Designing an antibody Fv against a DUF5082 protein

The target is a DUF5082 domain-containing protein from Mesobacillus.

Target sequence: MELKLAEELERKAKRQKLLMQIQILEGYRRNVRQALERLEDGKTIYRAAHASYTPSWQGETRQAYEQMASELNGAGNRSYTVGNDLMNAISGEIRRLQDKADALR

Starting heavy (HC) and light (LC) chains, each numbered sequentially: VH: EVKLVESGGDLVKPGGSLKLSCAASGFKFSLYDMSWVRQTPDKRLEWVATIDNGGSYTYYPDSVKGRFTISRDNAKNTLYLQMSSLKSEDTAMYYCAREDPDSKNTLGYWGQGTTVTVSS VL: DIELTQSPSSLTVTAGEKVTMSCKSSQSLLDETFKKDSLTWYQQKPGQPPKLLIYWASTRHSGVPDRFTGSGSGRDFTLTISSVQAEDLAVYYCQNPDEDSSTFGAGTKLELK

A model of the two together, with the target as the first chain:
């Protein structure tokens, strides 16, 4: 009787810890999503400004602008790729923890 | 501005198949879970399917499990619903919907719907 | 499965009146992970898709006027419109948003005299 009660309390405590971890990860995924949306907003503004650049400019000044634009776009794409991978990894971990929590019901 | 436009609704015979599409714009599609919800002629709402942002996890009620397949193409910003073995009770307006990120499994944005009619 | 019972099925009121409608669940909707009641309210105006009003029983979605108030806990939930306006003519649905068995109520139709 007392041993089975102790095992039940331990099982419930372990389940509650898993539910807390899930809650934290859900918040983290939401924060990552918000950061990626803000990154995308910044890229839209930059691309609009870049598109207004006249093609009549040439030489090293034009090459410097195109190099900076290429570098910024590359950094943005890498950040977005890493962010998406992180969101997917968080989603997978949430699923794994939920399966463990369901097994402890 | 979040915009969801469904298409592909049609009149089909029982046992038939149909594929619905939903074109998404105004948000970064690959960051959001998506769902299909249908409204039957008596105006009741029924959840039909959910797919996570990456496309790895799908969820269905028993009423459509095995007959319907939700999928997405994040490169094309498009959500799909492949329907097969259609029954008269599948007759409904089908809505594409995007999750609200501030809540669990709620639907913050809905399209205008596409009508599916299953009739002999 | 969880059943949601909405009442009344319809209401007719005069603009400016306070309106209250009920959503009752067959089971407690307390979410164990978030410690909040998992109940959502939608508004569907004639000829339009549903629109999210309230989630977690009492939190207004962005852009929803503060005349809409969600309340209740456990099994008993209420949507209140403090001063009904003409654009509030709609059917109101409650939902228990669950990833495996999401359920909607049958709706309460709000009509204006």
């Amino acid at each position: 009787m007392e041993l089975k009660l102790a095992e039940e309390l331990e099982r419930k405590a372990k389940r509650q810890k898993l539910l807390m971890q899930i809650q934290i990860l859900e918040g983290y995924r939401r924060n990552v999503r918000q950061a990626l949306e803000r990154l995308e907003d910044g890229k839209t503004i930059y691309r609009a400004a870049h598109a207004s650049y006249t093609p009549s400019w040439q030489g090293e000044t034009r090459q410097a602008y195109e190099q900076m634009a290429s570098e910024l776009n590359g950094a943005g794409n890498r950040s977005y790729t890493v962010g998406n991978d992180l969101m997917n990894a968080i989603s997978g971990e949430i699923r794994r923890l939920q399966d463990k929590a369901d097994a402890l019901r | 501005e979040v915009k969801l436009v469904e298409s592909g609704g049609d009149l089909v015979k029982p046992g038939g198949s149909l594929k619905l599409s939903c074109a998404a714009s105004g948000f970064k599609f690959s960051l959001y879970d998506m769902s299909w919800v249908r409204q039957t002629p008596d105006k009741r709402l029924e959840w039909v399917a959910t797919i996570d942002n990456g496309g790895s996890y799908t969820y269905y009620p028993d009423s459509v499990k095995g007959r319907f397949t939700i999928s997405r193409d994040n490169a094309k910003n498009t959500l799909y619903l492949q329907m097969s073995s259609l029954k008269s009770e599948d007759t409904a307006m089908y809505y594409c919907a995007r999750e609200d990120p501030d809540s669990k499994n709620t639907l913050g944005y809905w399209g205008q719907g596409t009508t599916v009619t299953v009739s002999s | 499965d969880i059943e949601l019972t909405q009442s009344p099925s319809s209401l007719t009121v005069t603009a400016g009146e306070k309106v209250t409608m009920s959503c009752k669940s067959s089971q407690s909707l307390l979410d164990e992970t978030f410690k909040k009641d998992s109940l959502t309210w939608y508004q569907q105006k004639p000829g339009q898709p549903p629109k999210l009003l309230i989630y977690w029983a009492s939190t207004r979605h962005s852009g929803v006027p503060d005349r809409f108030t969600g309340s209740g806990s456990g099994r008993d939930f209420t949507l209140t419109i403090s001063s009904v306006q003409a654009e509030d003519l709609a059917v109101y649905y409650c939902q228990n948003p669950d990833e495996d068995s999401s359920t909607f109520g049958a709706g309460t139709k709000l009509e204006l005299k």

Every structure and outcome reported here is a computed prediction, not a measurement.

1. HC L31Y appears, in the model, to compromise binding severely. In the parent, this CDR-H1 leucine nestles against target R33, L36 and E37, and its backbone hydrogen-bonds to R33. The mutant cannot be placed reliably on the target. A tyrosine ring may fit this site poorly, and the leucine stays.

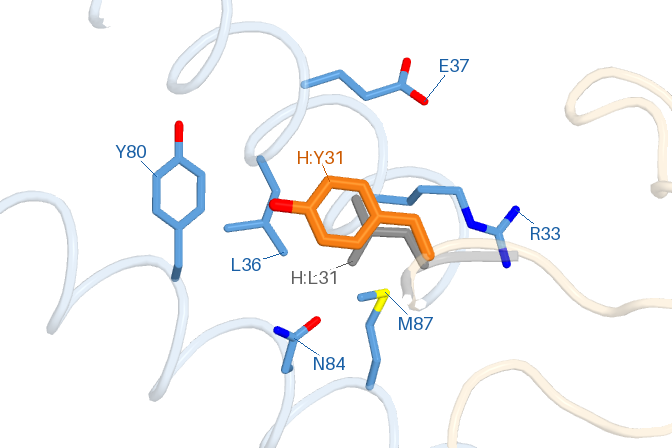
HC L31Y near target R33, L36 and E37, with the old side chain gray, the new one orange and target residues blue. These views use one predicted model apiece and draw its polar contacts as dashes; the discussion ignores those that don't recur across predictions.

2. The next mutant is HC Y57N; target binding is predicted to be preserved. The CDR-H2 tyrosine lies against target G92 and R95. Asparagine gives up G92 but still touches R95 and hydrogen-bonds to it, while the HC G54 backbone gains a hydrogen bond to target N88. These polar contacts plausibly offset the lost ring. The parent is retained.

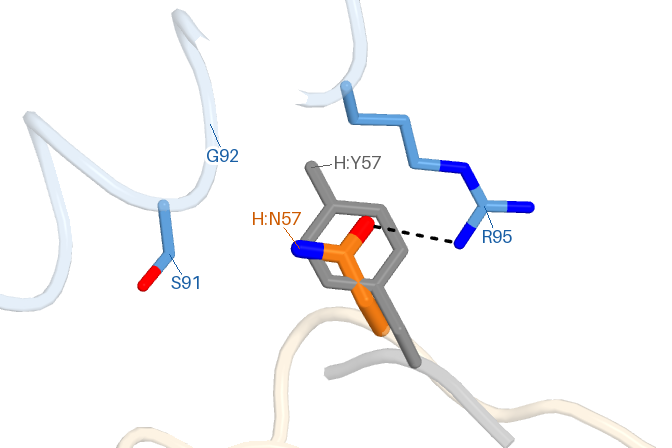
HC Y57N with target S91, G92 and R95.

3. With LC F34Q, the modelled interaction is essentially undisturbed. In CDR-L1, phenylalanine packing against target Q23 and E26 gives way to a glutamine hydrogen bond to E26. Elsewhere, new packing appears, and HC N53 loses its hydrogen bond to target N88. The trade seems even, and the change is not kept.

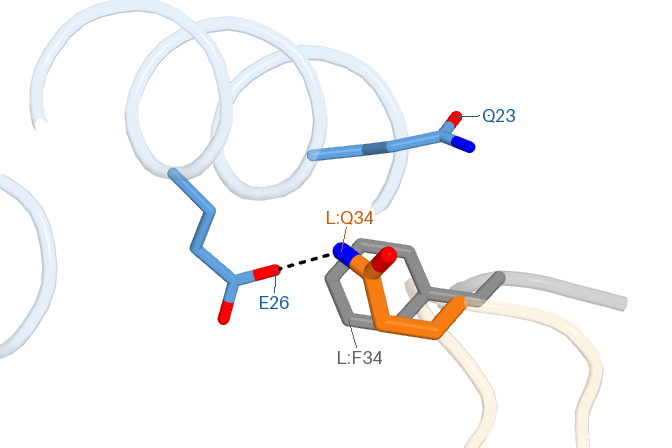
LC F34Q with target Q23 and E26.

4. One would expect HC L31P to bind far more weakly than the parent. No dependable complex emerges. Proline lacks leucine's reach toward target R33, L36 and E37, and it constrains the backbone, which here hydrogen-bonds to R33. Either could be responsible, and leucine remains.

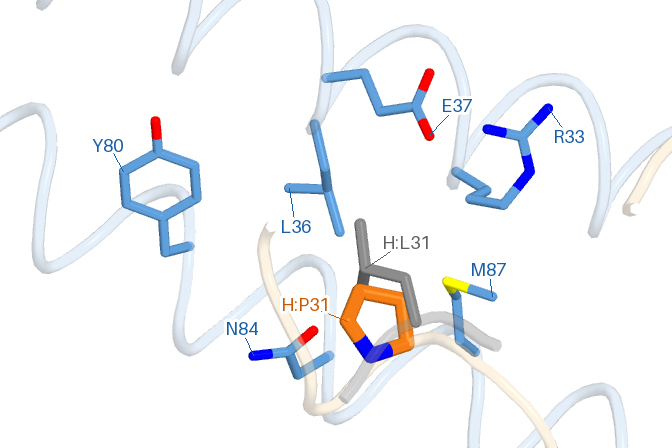
HC L31P with target R33, L36 and E37.

5. The prediction is that HC Y32K + HC Y57M badly compromises binding. HC Y32 normally rests on target R33 and E37 and hydrogen-bonds to E37, while HC Y57 covers target G92 and R95. Lysine might be repelled by R33, but the mutant's placement is uncertain and neither change is tested alone. Both are discarded.

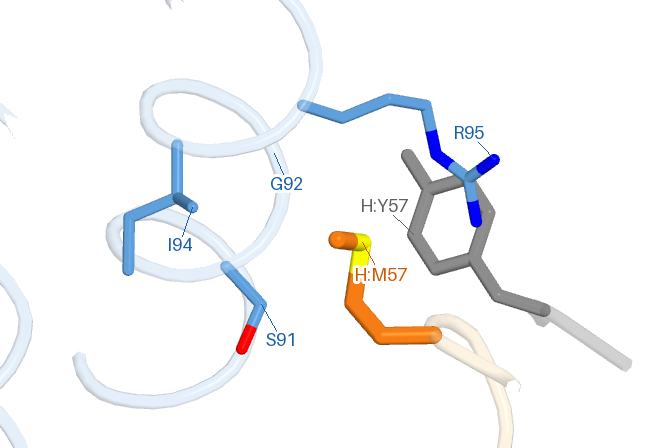
HC Y57M with target S91, G92, I94 and R95.

6. For mutant HC Y57L + LC F34L, predicted binding is greatly diminished. Leucines replace the rings that lie against target G92 and R95 (HC) and target Q23 and E26 (LC). Leucine offers neither a flat face nor a hydrogen-bonding group, which may matter on these polar patches. Without a trustworthy complex the cause stays open, and the parent stands.

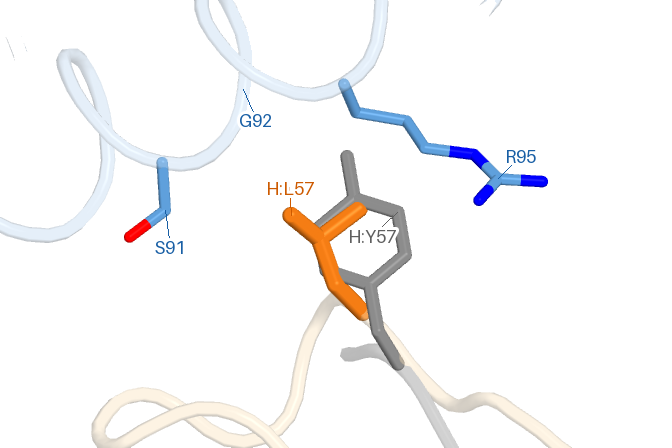
HC Y57L with target S91, G92 and R95.

7. With HC N53H, the predicted interaction is reinforced. The CDR-H2 asparagine only hydrogen-bonds to target N88. Histidine keeps that bond, adds one to target S91, and packs against target M87 and N88. A polar ring probably suits this patch because it supplies surface contact and hydrogen bonding together. This mutant becomes the parent.

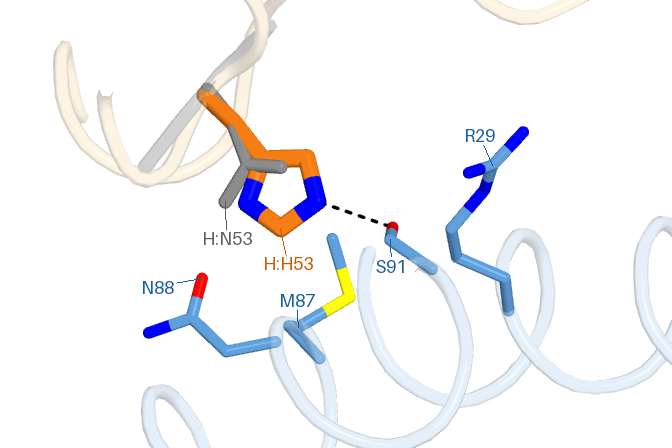
HC N53H with target R29, M87, N88 and S91.

8. One would expect LC T33V to bind about as tightly as the parent. Valine has nearly the shape of threonine and touches the same target residues, I22 and Q23. The hydroxyl therefore seems dispensable, but removing it gains nothing, so threonine stays.

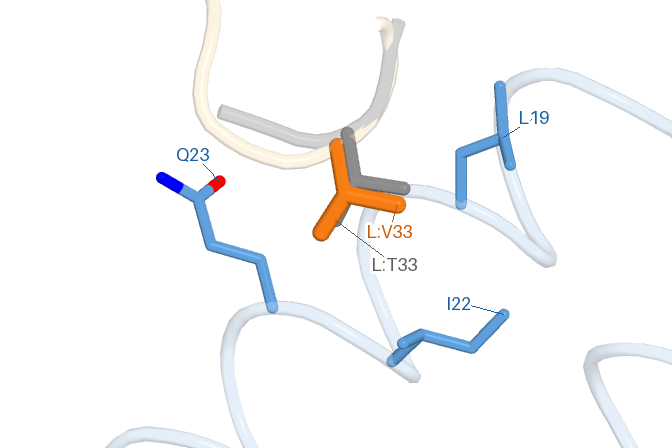
LC T33V with target L19, I22 and Q23.

9. LC T33L appears to compromise binding in the model. The longer side chain keeps target Q23 but leaves I22 for L19 and M20, and neighbouring LC F34 loses contact with target E26. A new salt bridge from HC K104 to E26 does not make up the difference. The site seems to prefer a compact, β-branched residue, and leucine is rejected.

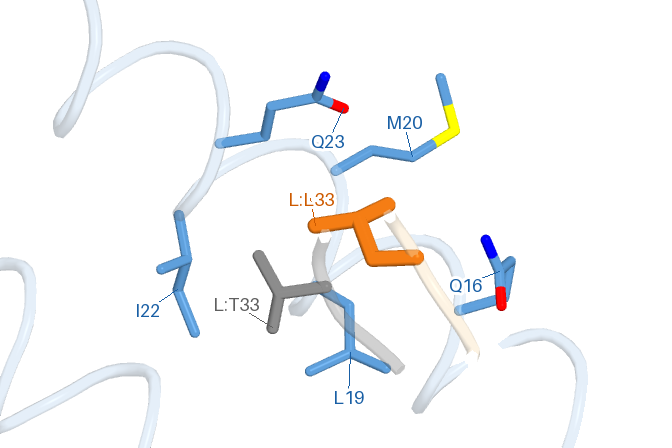
LC T33L with target L19, M20, I22 and Q23.

10. In mutant HC G54F, computed binding is diminished. Glycine only grazes target N88, whereas phenylalanine lies against both N88 and S91, so the contacts do not explain the loss. The CDR-H2 loop may need glycine's backbone freedom, and glycine is kept.

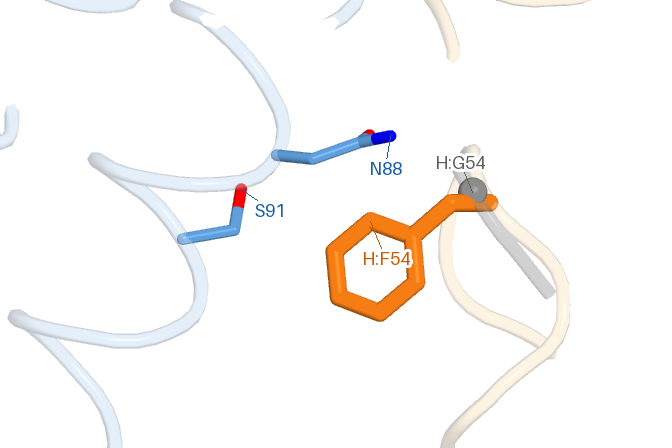
HC G54F with target N88 and S91.

11. With HC S30Q + HC Y32I, the modelled interaction is undermined. Serine's hydrogen bond to target N84 is replaced by glutamine packing against target Y80. Isoleucine only brushes target R33 and E37, losing tyrosine's hydrogen bond to E37. In CDR-H3, HC E99 loses its salt bridge to R33, and HC P101 no longer rests against that arginine. The network around R33 seems to loosen, though neither change can be singled out. Both are dropped.

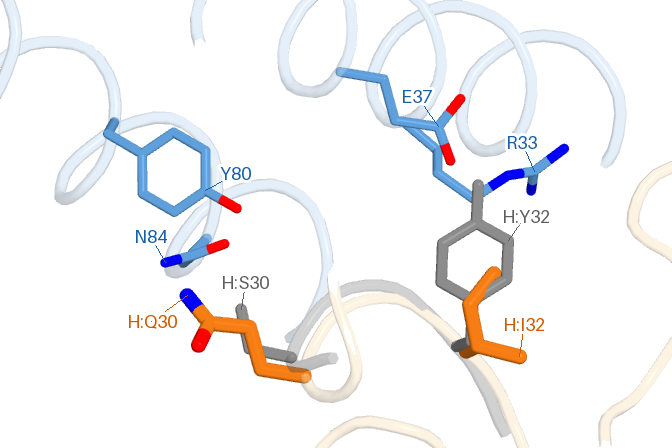
HC S30Q + HC Y32I with target R33, E37, Y80 and N84.

12. LC E99Q would be expected to bind about as well as the parent. The CDR-L3 glutamate forms a salt bridge with target R95, whereas neutral glutamine makes no consistent contact. Meanwhile, the HC P101 backbone gains a hydrogen bond to target R30. The salt bridge may contribute little, or the new bond may compensate. Glutamate stays.

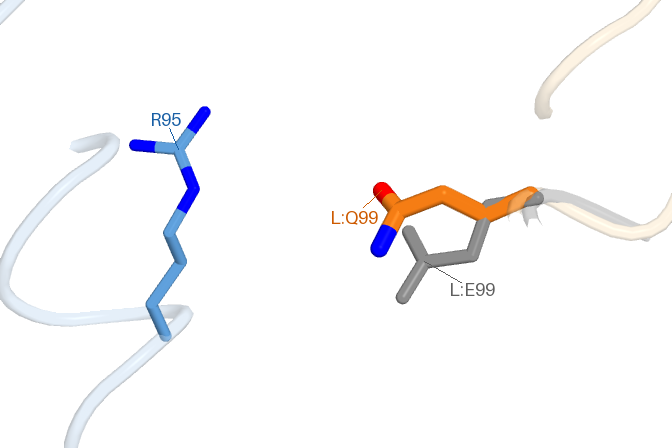
LC E99Q with target R95.

13. In the model, HC L31Q + HC Y59H appears to compromise binding severely. The parent's leucine touches target R33, L36, E37 and M87, and its CDR-H2 tyrosine packs against and hydrogen-bonds to target R95. The mutant has no reliable placement. Polar glutamine may be ill suited beside L36 and M87, but the effects cannot be separated. Neither change is kept.

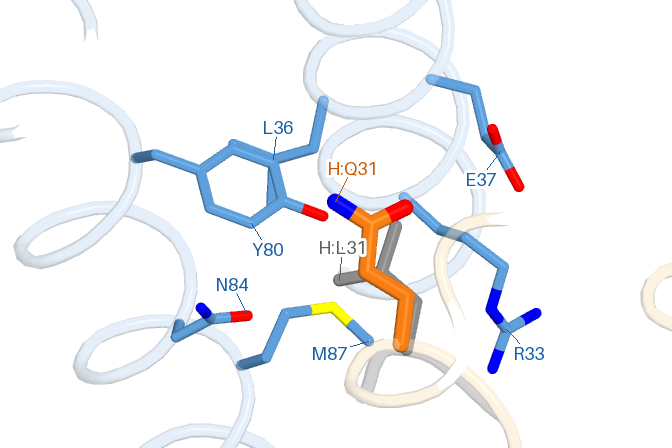
HC L31Q, overlaid on the parent's pose, with target R33, L36, E37 and M87.

14. For mutant HC K28T + HC Y59S, predicted binding is enhanced. The CDR-H1 lysine leans on target E40 and Y80. Threonine keeps E40, leaves Y80, and hydrogen-bonds to target E37 through both backbone and side chain. Serine gives up the tyrosine's packing and hydrogen bond with target R95. The new bonds to E37 are a plausible source of the gain, but neither change is tested alone. Both pass into the new parent.

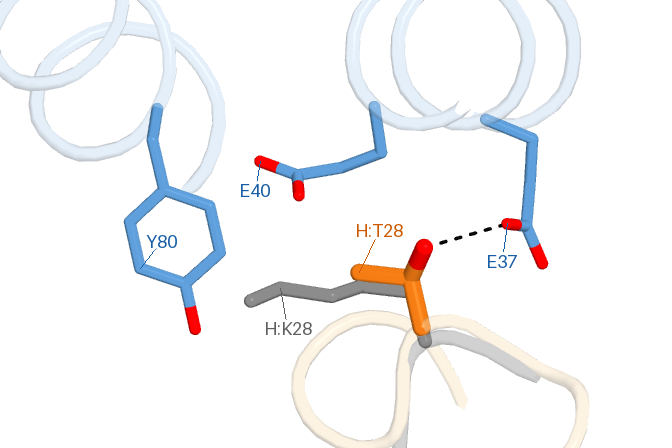
HC K28T with target E37, E40 and Y80.

15. With HC L31M + LC F34L, the predicted interaction is strongly undermined. Methionine retains the backbone hydrogen bond and the packing with target R33 and L36, but trades E37 for Y80 and M87. HC T28 also moves to Y80, losing E40 and its hydrogen bonds to E37. LC L34 keeps target Q23 but loses E26, which now forms a salt bridge with HC K104. CDR-H1 seems to slip away from E37, though either change could contribute to the loss. The parent is retained.

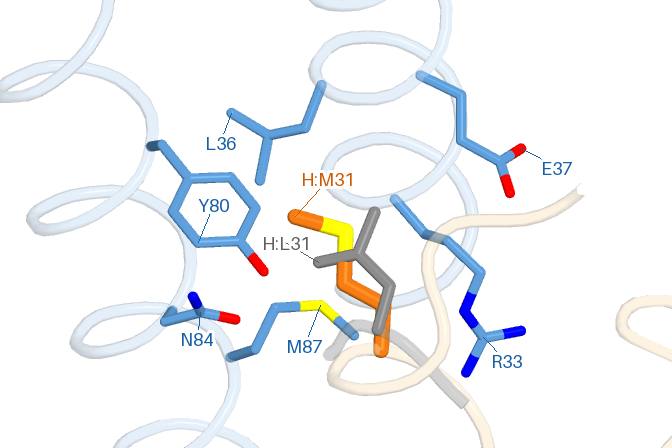
HC L31M with target R33, L36, E37, Y80 and M87.

16. One would expect HC L31W + HC Y57E to bind far more weakly than the parent. Glutamate could in principle pair with target R95, where the tyrosine rests, while tryptophan may be too bulky for leucine's site among target R33, L36 and E37. No credible complex is available to check either idea, and both changes are discarded.

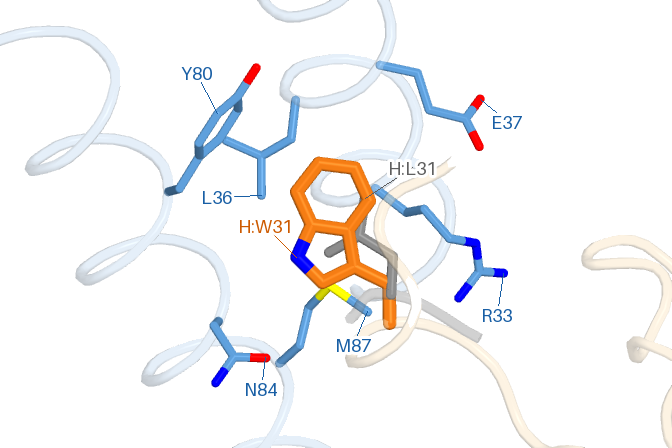
HC L31W with target R33, L36 and E37.

The best design overall is mutant 14, carrying HC K28T + HC N53H + HC Y59S. It is predicted to bind far better than the starting design, with moderate confidence in the modelled interface.

Final sequences: VH: EVKLVESGGDLVKPGGSLKLSCAASGFTFSLYDMSWVRQTPDKRLEWVATIDHGGSYTSYPDSVKGRFTISRDNAKNTLYLQMSSLKSEDTAMYYCAREDPDSKNTLGYWGQGTTVTVSS VL: DIELTQSPSSLTVTAGEKVTMSCKSSQSLLDETFKKDSLTWYQQKPGQPPKLLIYWASTRHSGVPDRFTGSGSGRDFTLTISSVQAEDLAVYYCQNPDEDSSTFGAGTKLELK

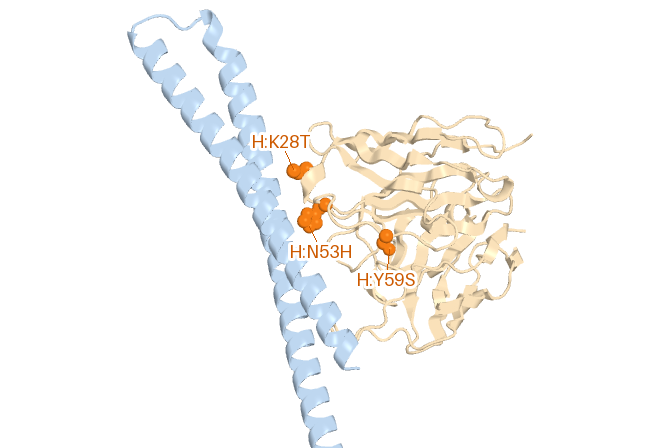
The final complex, with the target pale blue, the binder pale orange and the changed side chains as orange spheres.

The predictions favor a binder anchored around target R33, L36 and E37. HC 31 should stay leucine: tyrosine and proline there are each very damaging in the model, as is every double mutant that alters it. Around it, the favored arrangement has HC Y32 and HC T28 hydrogen-bonding to target E37, HC S30 hydrogen-bonding to target Y80 and N84, and HC E99 and HC P101 holding target R33. Threonine at HC 28 is supported only together with serine at HC 59.

At target M87, N88 and S91, the predictions favor a polar ring, histidine, at HC 53, with glycine rather than phenylalanine at HC 54. Contacts with target R95 look more negotiable, since HC 57 accepts asparagine and LC 99 accepts glutamine.

Against target I22, Q23 and E26, LC 33 does best with compact threonine or valine, and LC 34 accepts phenylalanine or glutamine. LC E32 adds a salt bridge to target R15, though its importance is untested. Leucine is best avoided at LC 33, and at LC 34 it appears only in double mutants that fare badly. Adding bulk just to add contact is not favored.